# Designing a minibinder for cytoglobin

The target is cytoglobin: MEKVPGEMEIERRERSEELSEAERKAVQATWARLYANCEDVGVAILVRFFVNFPSAKQYFSQFKHMTEPLEMERSPQLRKHACRVMGALNTVVENLHDPEKVSSVLALVGKAHALKHKVEPVYFKILSGVILEVIAEEFANDFPAETQRAWAKLRSLIYSHVTAAYKEVGWVQQVPNTTTPPATLPSSGP

The starting binder is: SPEKALAHFLMGLVLASAIVNAEDGEDREELEELMEAYMRAAEDGDEEGLEEFHRRFDEFFERHQ

The predicted pose of the binder on its target:
Amino acid sequence: MEKVPGEMEIERRERSEELSEAERKAVQATWARLYANCEDVGVAILVRFFVNFPSAKQYFSQFKHMTEPLEMERSPQLRKHACRVMGALNTVVENLHDPEKVSSVLALVGKAHALKHKVEPVYFKILSGVILEVIAEEFANDFPAETQRAWAKLRSLIYSHVTAAYKEVGWVQQVPNTTTPPATLPSSGP
Amino acid sequence: SPEKALAHFLMGLVLASAIVNAEDGEDREELEELMEAYMRAAEDGDEEGLEEFHRRFDEFFERHQ
Repeated sequence: MEKVPGEMEIERRERSEELSEAERKAVQATWARLYANCEDVGVAILVRFFVNFPSAKQYFSQFKHMTEPLEMERSPQLRKHACRVMGALNTVVENLHDPEKVSSVLALVGKAHALKHKVEPVYFKILSGVILEVIAEEFANDFPAETQRAWAKLRSLIYSHVTAAYKEVGWVQQVPNTTTPPATLPSSGP
Repeated sequence: SPEKALAHFLMGLVLASAIVNAEDGEDREELEELMEAYMRAAEDGDEEGLEEFHRRFDEFFERHQ
């Protein structure tokens, strides 16, 4: 999905699109299987983050001295945190029928980050992308195209909530952008 | 930095979810204070503040396991 001139109108349409009942059921059914094994799945997510971004451990005093993936996977403290992360994701997935509750969670995340003007929303895409990679790996041969599309749509919906929260608090891109827009905003495939 | 951003999103997501789900006003207030404390300590590079945050964070969630 890619922005073009008039992107404000396109984003409004995307944000107003909700998952169909079939799409919600597909996401929730696959999620329920993951959540039944939440500790191991959550550990896979956290370990992937810390392998990809090892300096992030400095913000987690109980983990910051761990250097080996296997050490991290066995850590009781990391496994507890993994369950907390999975619980937070579960709040979003279980409440997909209630857009206001989903928005409340995501708005708190977005507003806290935007108030400091320290975190561009694109980093949330990185986080959700890593989470989707782990999900896809857990279901390698049982992840039908329809279900994959439902998860991709959910990721887009979540991102739109985060960006709406940034806009609501007046967050401004940190780089100068008062000049002519980039050469004809590139379009992206679906 | 992307590392700070990801750490902020991980902790923010957990705390935001807990805030929305809190049934007790005192728990909600404690969670809101924890979120503010985390964001301030992480932004300022306050290692002592981060250690205190993680102690309070773990105590809160252990009470509610």

All structures and outcomes here come from computed predictions, not measurements.

## V14D+V20M+N21E+E43I

Binder V14 rests on target R84 and V85, and V20 on target K101, S104 and V105. Binder N21 hydrogen-bonds to target T91 and K101, while E43 pairs with target K118. Is predicted binding stronger or weaker with V14D+V20M+N21E+E43I?

Far weaker, so the starting design stays. The binder shifts: D14 pairs with target R84 and M20 finds new packing, but E21 and I43 lose their polar links. Those losses and the burial of a charge may both contribute.

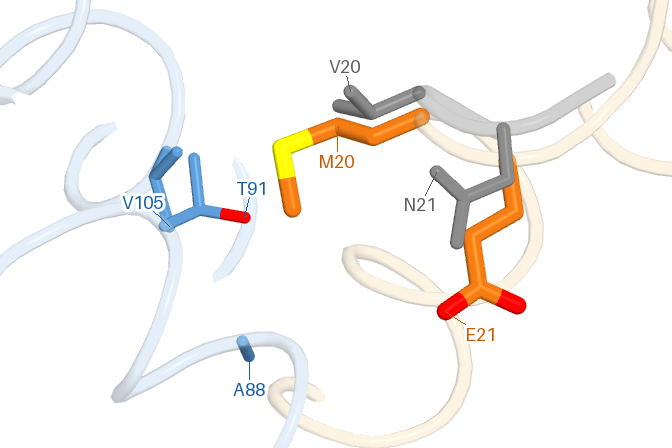
V20M+N21E near target A88, T91 and V105, with the old binder overlaid on the new pose (old side chains gray, new ones orange, target residues blue). Here and below, any dashes link polar atoms that lie close in one sampled model; some don't hold up in repeat predictions, and the text doesn't count them.

## A7D+L10A+E43R+F61M

Binder A7 touches target Y59 and F60, while L10 nestles among target L46, F49 and F60. Binder E43 and F61 meet target K118 and R84, respectively. Does A7D+L10A+E43R+F61M enhance predicted binding?

No, it greatly reduces it, and the variant is dropped. No reliable pose emerges, so the cause is uncertain, though adding charge and removing bulk probably both suit this hydrophobic patch poorly.

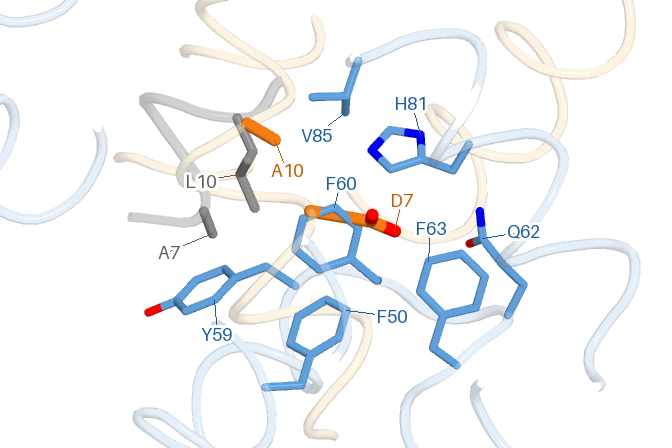
L10A+A7D near target Y59, F60, H81 and V85, with the variant overlaid on the earlier design's pose.

## K4M+H54Y

Binder K4 lies against target Y59. In helix 3, binder H54 hydrogen-bonds to that tyrosine's backbone and touches target F60. Is K4M+H54Y predicted to bind more tightly or more loosely than the best design so far?

Neither; it fares about as well and is not kept. Both new residues preserve the old contacts, which may explain the tolerance.

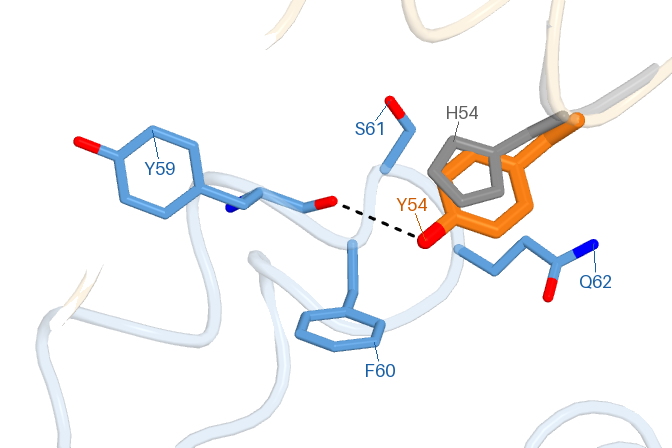
H54Y beside target Y59, F60, S61 and Q62.

## E43K+L50M

Binder E43, in helix 2, forms a salt bridge with target K118, and binder L50 leans on target Y59. Does E43K+L50M improve predicted binding?

No, it makes it worse, and the starting design remains. Binder K43 only grazes target K116 and H117, and M50 has no lasting contact. Either the charge reversal beside lysines or the lost packing could be responsible.

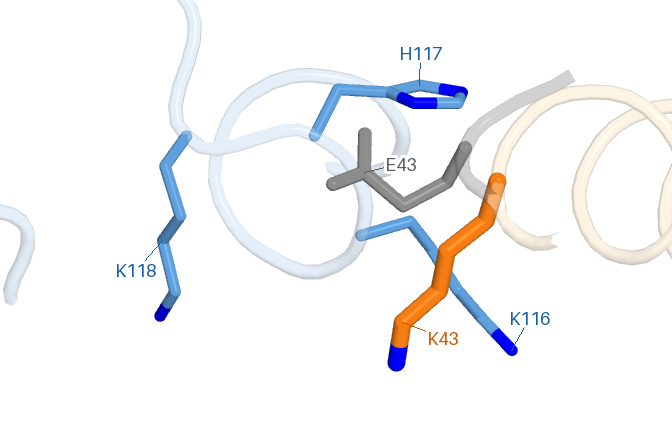
E43K near target K116, H117 and K118.

## E3P+F9Y+G45D+E51D

Binder E3 touches target F53, S55 and A56, and F9 sits against target F124 and L127. The binder's loop residue G45 has no steady partner, while E51 brushes target S61 and K64. Is the effect of E3P+F9Y+G45D+E51D on predicted affinity enhancing, neutral or detrimental?

Enhancing, and all four substitutions carry forward. Binder Y9, D45 and D51 hydrogen-bond to target Y166, Y59 and S61, respectively, and D51 also pairs with target K64. Binder P3 stays against target S55 and A56. The added polar links plausibly help, but no substitution can be credited alone.

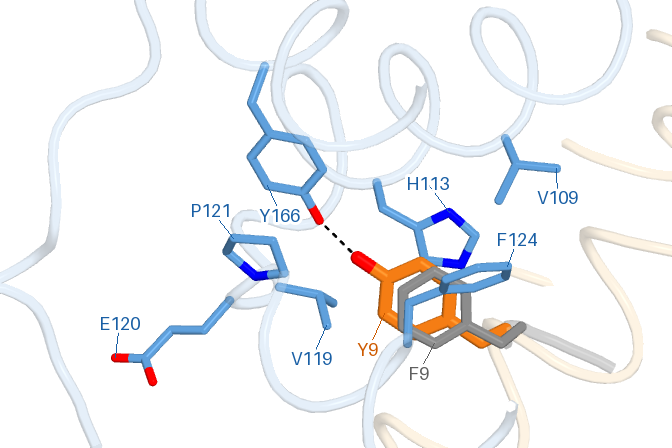
F9Y among target V109, H113, V119, F124 and Y166.

## H8Y+Y9G+I19F+H54S

Binder H8 touches target H113 and H117, and Y9 fills the pocket by target Y166. Binder I19 meets target L108, and H54 meets target F60 and S61. Does H8Y+Y9G+I19F+H54S make modelled binding stronger or weaker?

Neither; it is about equal, and the variant is set aside. Binder G9 gives up most of the pocket contacts, while Y8 adds target V119, F19 keeps its partner and S54 moves to target Q62. The contacts do not explain why removing the ring at position 9 is tolerated.

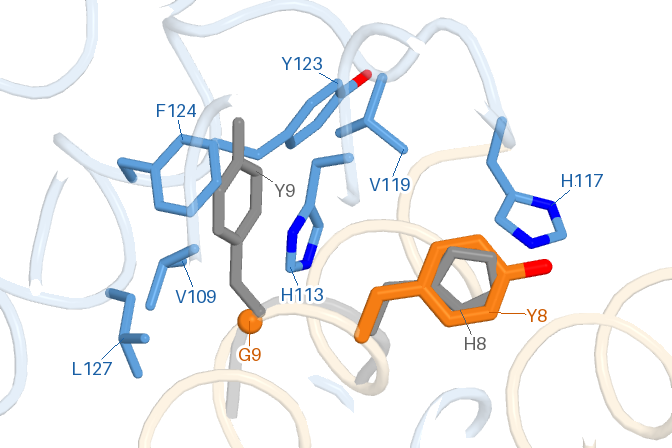
Y9G+H8Y near target H113, H117, V119 and F124.

## P3D+E36D+E43H+F57S

Binder P3 touches target S55 and A56, and E36 pairs with target K116. Binder E43 skims target H117, and F57 rests on target R84. Does P3D+E36D+E43H+F57S enhance predicted binding?

No, it is essentially unaltered, and nothing is kept. Binder D3 hydrogen-bonds to the target's S55 backbone, D36 retains the salt bridge and H43 settles against target H117. The gains may offset the contact lost at binder S57.

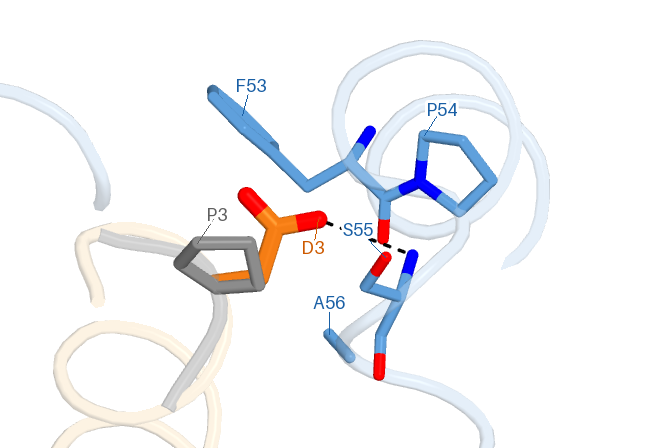
P3D beside target F53, P54, S55 and A56.

## M39S+F61R

Binder M39 lies against target H113, and F61 against target R84. Would you expect M39S+F61R to bind more tightly or more loosely than the best design so far?

Much more loosely, the prediction says, so it is discarded. Binder S39 hydrogen-bonds to target H117, but R61 puts a positive charge next to target R84. Repulsion is a likely cause, perhaps compounded by losing the methionine's bulk.

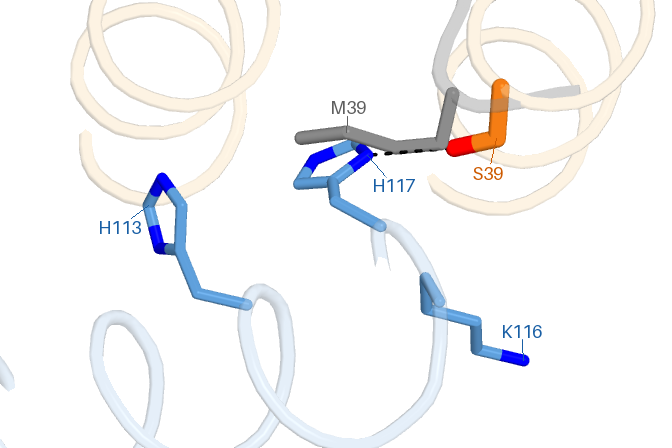
M39S near target H113, K116 and H117.

## Y9S+L10W

Binder Y9 contacts target V109, H113, V119, Y123, F124 and Y166, while L10 fits among target L46, F49, F60 and V85. Does Y9S+L10W improve computed binding?

No, it makes it far worse and is rejected. Binder S9 loses the ring's packing, while W10 touches more of the target and hydrogen-bonds to its H81. Binder H8 and S17 lose hydrogen bonds. Since glycine is tolerated at position 9 in another variant, the likelier problem is tryptophan's bulk unsettling the helix.

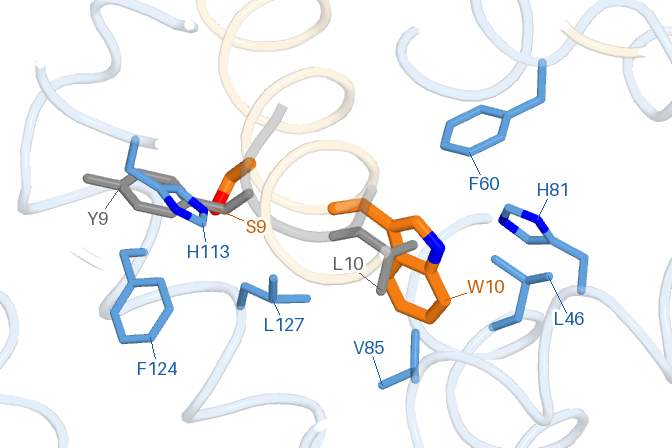
L10W+Y9S among target L46, F60, H81, H113 and F124.

## P2I+M39I

Binder P2 touches target Y123, and M39 touches target H113. How would you classify the effect of P2I+M39I on predicted affinity: enhancing, neutral or detrimental?

Neutral, so neither is adopted. Binder I2 adds target F53, and I39 moves onto target A112 and H117. Another hydrophobic side chain can apparently stand in for this methionine.

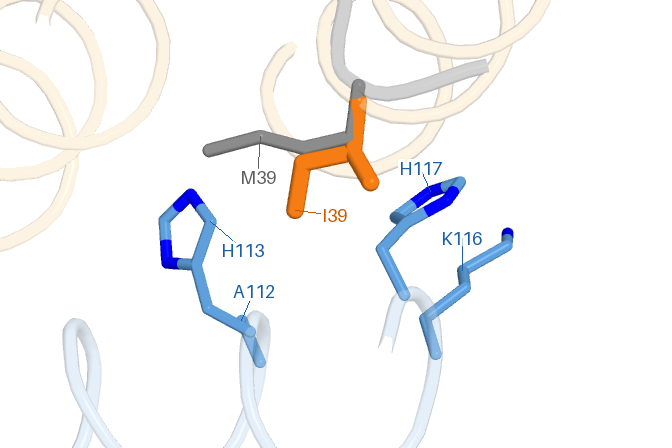
M39I near target A112, H113, K116 and H117.

## A16V+I19T

Binder A16 and I19, a turn apart in helix 1, both rest on target L108. Is predicted binding stronger or weaker with A16V+I19T?

Much weaker, and both are dropped. Binder V16 presses on target V105 and V109, T19 hardly reaches target L108, and N21 loses its hydrogen bond to target K101. Valine may crowd a tight spot, and polar threonine may cover the leucine poorly.

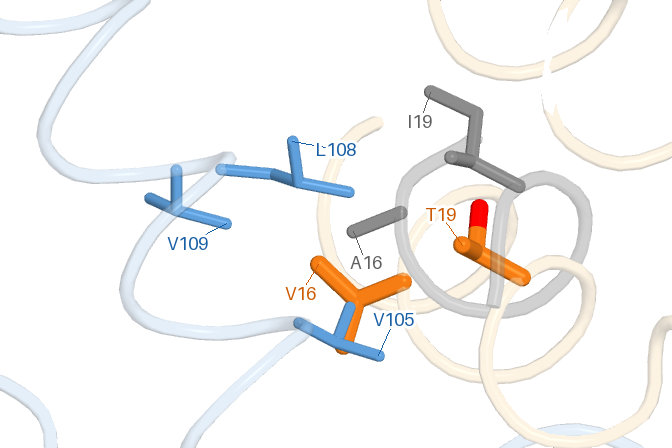
A16V+I19T beside target V105, L108 and V109.

## V14T+F61L

Binder V14 contacts target R84 and V85, and binder F61 lies against the same arginine. Does V14T+F61L enhance modelled binding?

No, it reduces it, and the best design so far stands. Both new residues still touch target R84, but binder F57 no longer does, and T14 loses target V85. This patch seems to prefer fuller nonpolar cover.

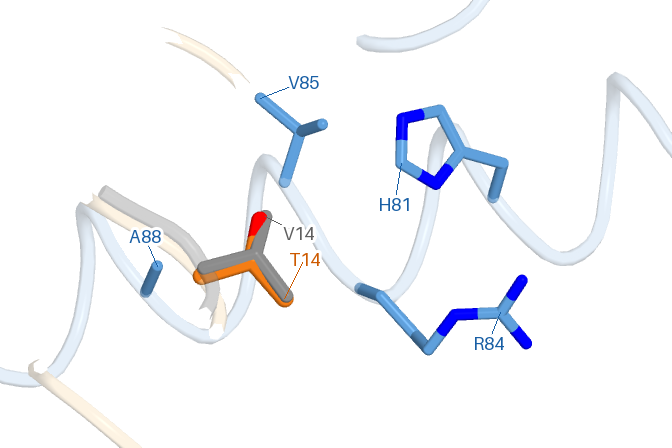
V14T near target H81, R84, V85 and A88.

## H8V+S17M

Binder H8 meets target H113 and H117, while S17 touches target A88 and hydrogen-bonds to target T91. Is H8V+S17M predicted to bind more tightly or more loosely than the best design so far?

Neither; it does about as well and is left behind. Binder V8 retains only target H117, and M17 spreads across target A88, T91 and V105. Added packing may compensate for the lost hydrogen bonds.

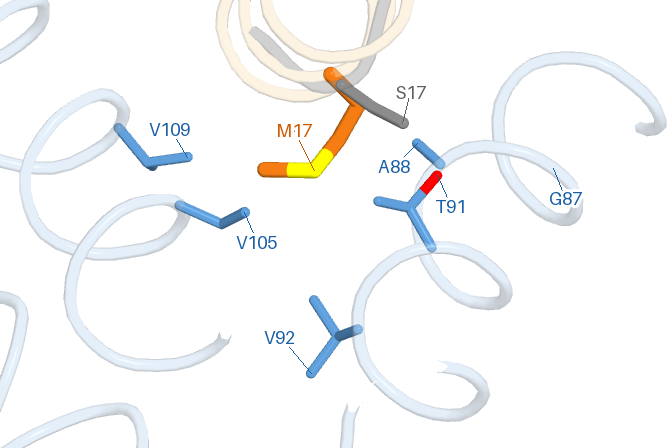
S17M near target A88, T91, V92 and V105.

## K4E+L10I+A42Y+H54Y

Binder K4 and A42 touch target Y59, L10 sits among target L46, F49, F60 and V85, and H54 meets target F60 and S61. Does K4E+L10I+A42Y+H54Y improve predicted binding?

No, it worsens it, and none is retained. Binder I10 trades target L46 and V85 for L127. Binder E4 and Y54 contact target Y59, but binder Y38, Y42, D45 and L50 all lose hold of it. Isoleucine's branching or the bulk of Y42 could be to blame.

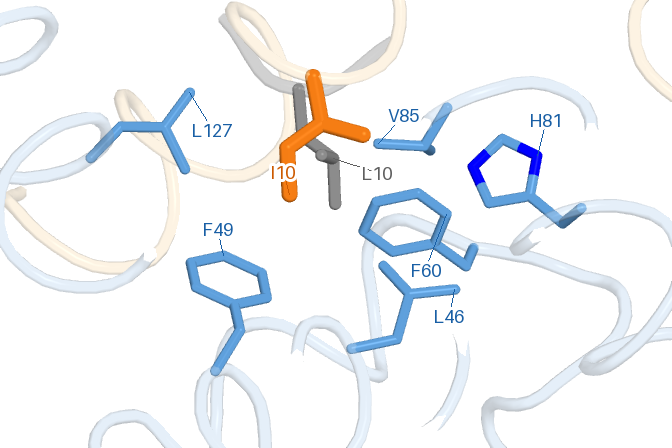
L10I among target L46, F49, F60, V85 and L127.

## H8M+L13F

Binder H8 rests on target H113 and H117, while L13 only brushes target A88, L89, V105 and V109. Is H8M+L13F enhancing, neutral or detrimental for predicted affinity?

Enhancing, and both carry forward. Binder F13 sits firmly against those loosely touched residues and reaches target V92. Binder M8 keeps the backbone hydrogen bond to target H113 and touches target H117 and V119. The larger ring probably fills spare hydrophobic space, though its effect is not isolated.

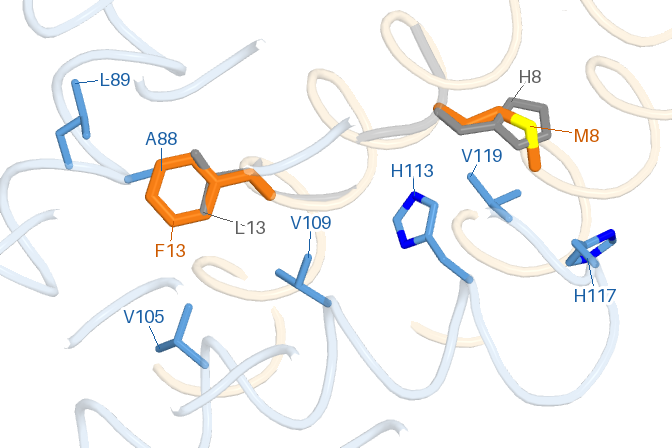
L13F+H8M near target A88, L89, V105, V109, H117 and V119.

## What cytoglobin wants from a binder

The best design overall carries E3P+H8M+F9Y+L13F+G45D+E51D and is predicted to bind far better than the start, with a confidently modelled interface.

Its sequence is: SPPKALAMYLMGFVLASAIVNAEDGEDREELEELMEAYMRAAEDDDEEGLDEFHRRFDEFFERHQ

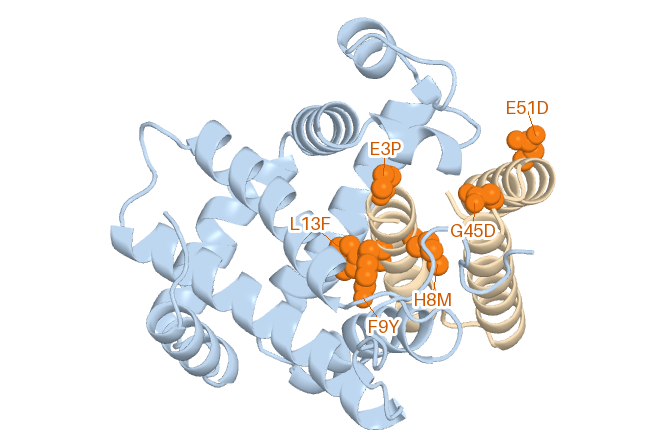
The final complex, with the target pale blue, the binder pale orange and side chains that differ from the start as orange spheres.

The predictions favor a first helix whose hydrophobic side chains match the available space. That means leucine at binder position 10 against target L46, F49 and F60, phenylalanine at 13 by target L89 and V92, and valine at 14 by target V85. Near target L108, they favor a small residue at binder position 16 and a sizable nonpolar one at 19.

Around this core, they favor phenylalanine at binder position 61 against target R84, and aspartates at 45 and 51 reaching target Y59, S61 and K64. Binder Y9 suits its pocket but appears dispensable, and positions 8, 17 and 54 accept varied side chains.

The predictions argue against charge at binder positions 7 and 14, reshaping L10, crowding positions 16 or 42, and placing positive residues beside target R84 or K118. Because every variant combines substitutions, each of these preferences is an inference.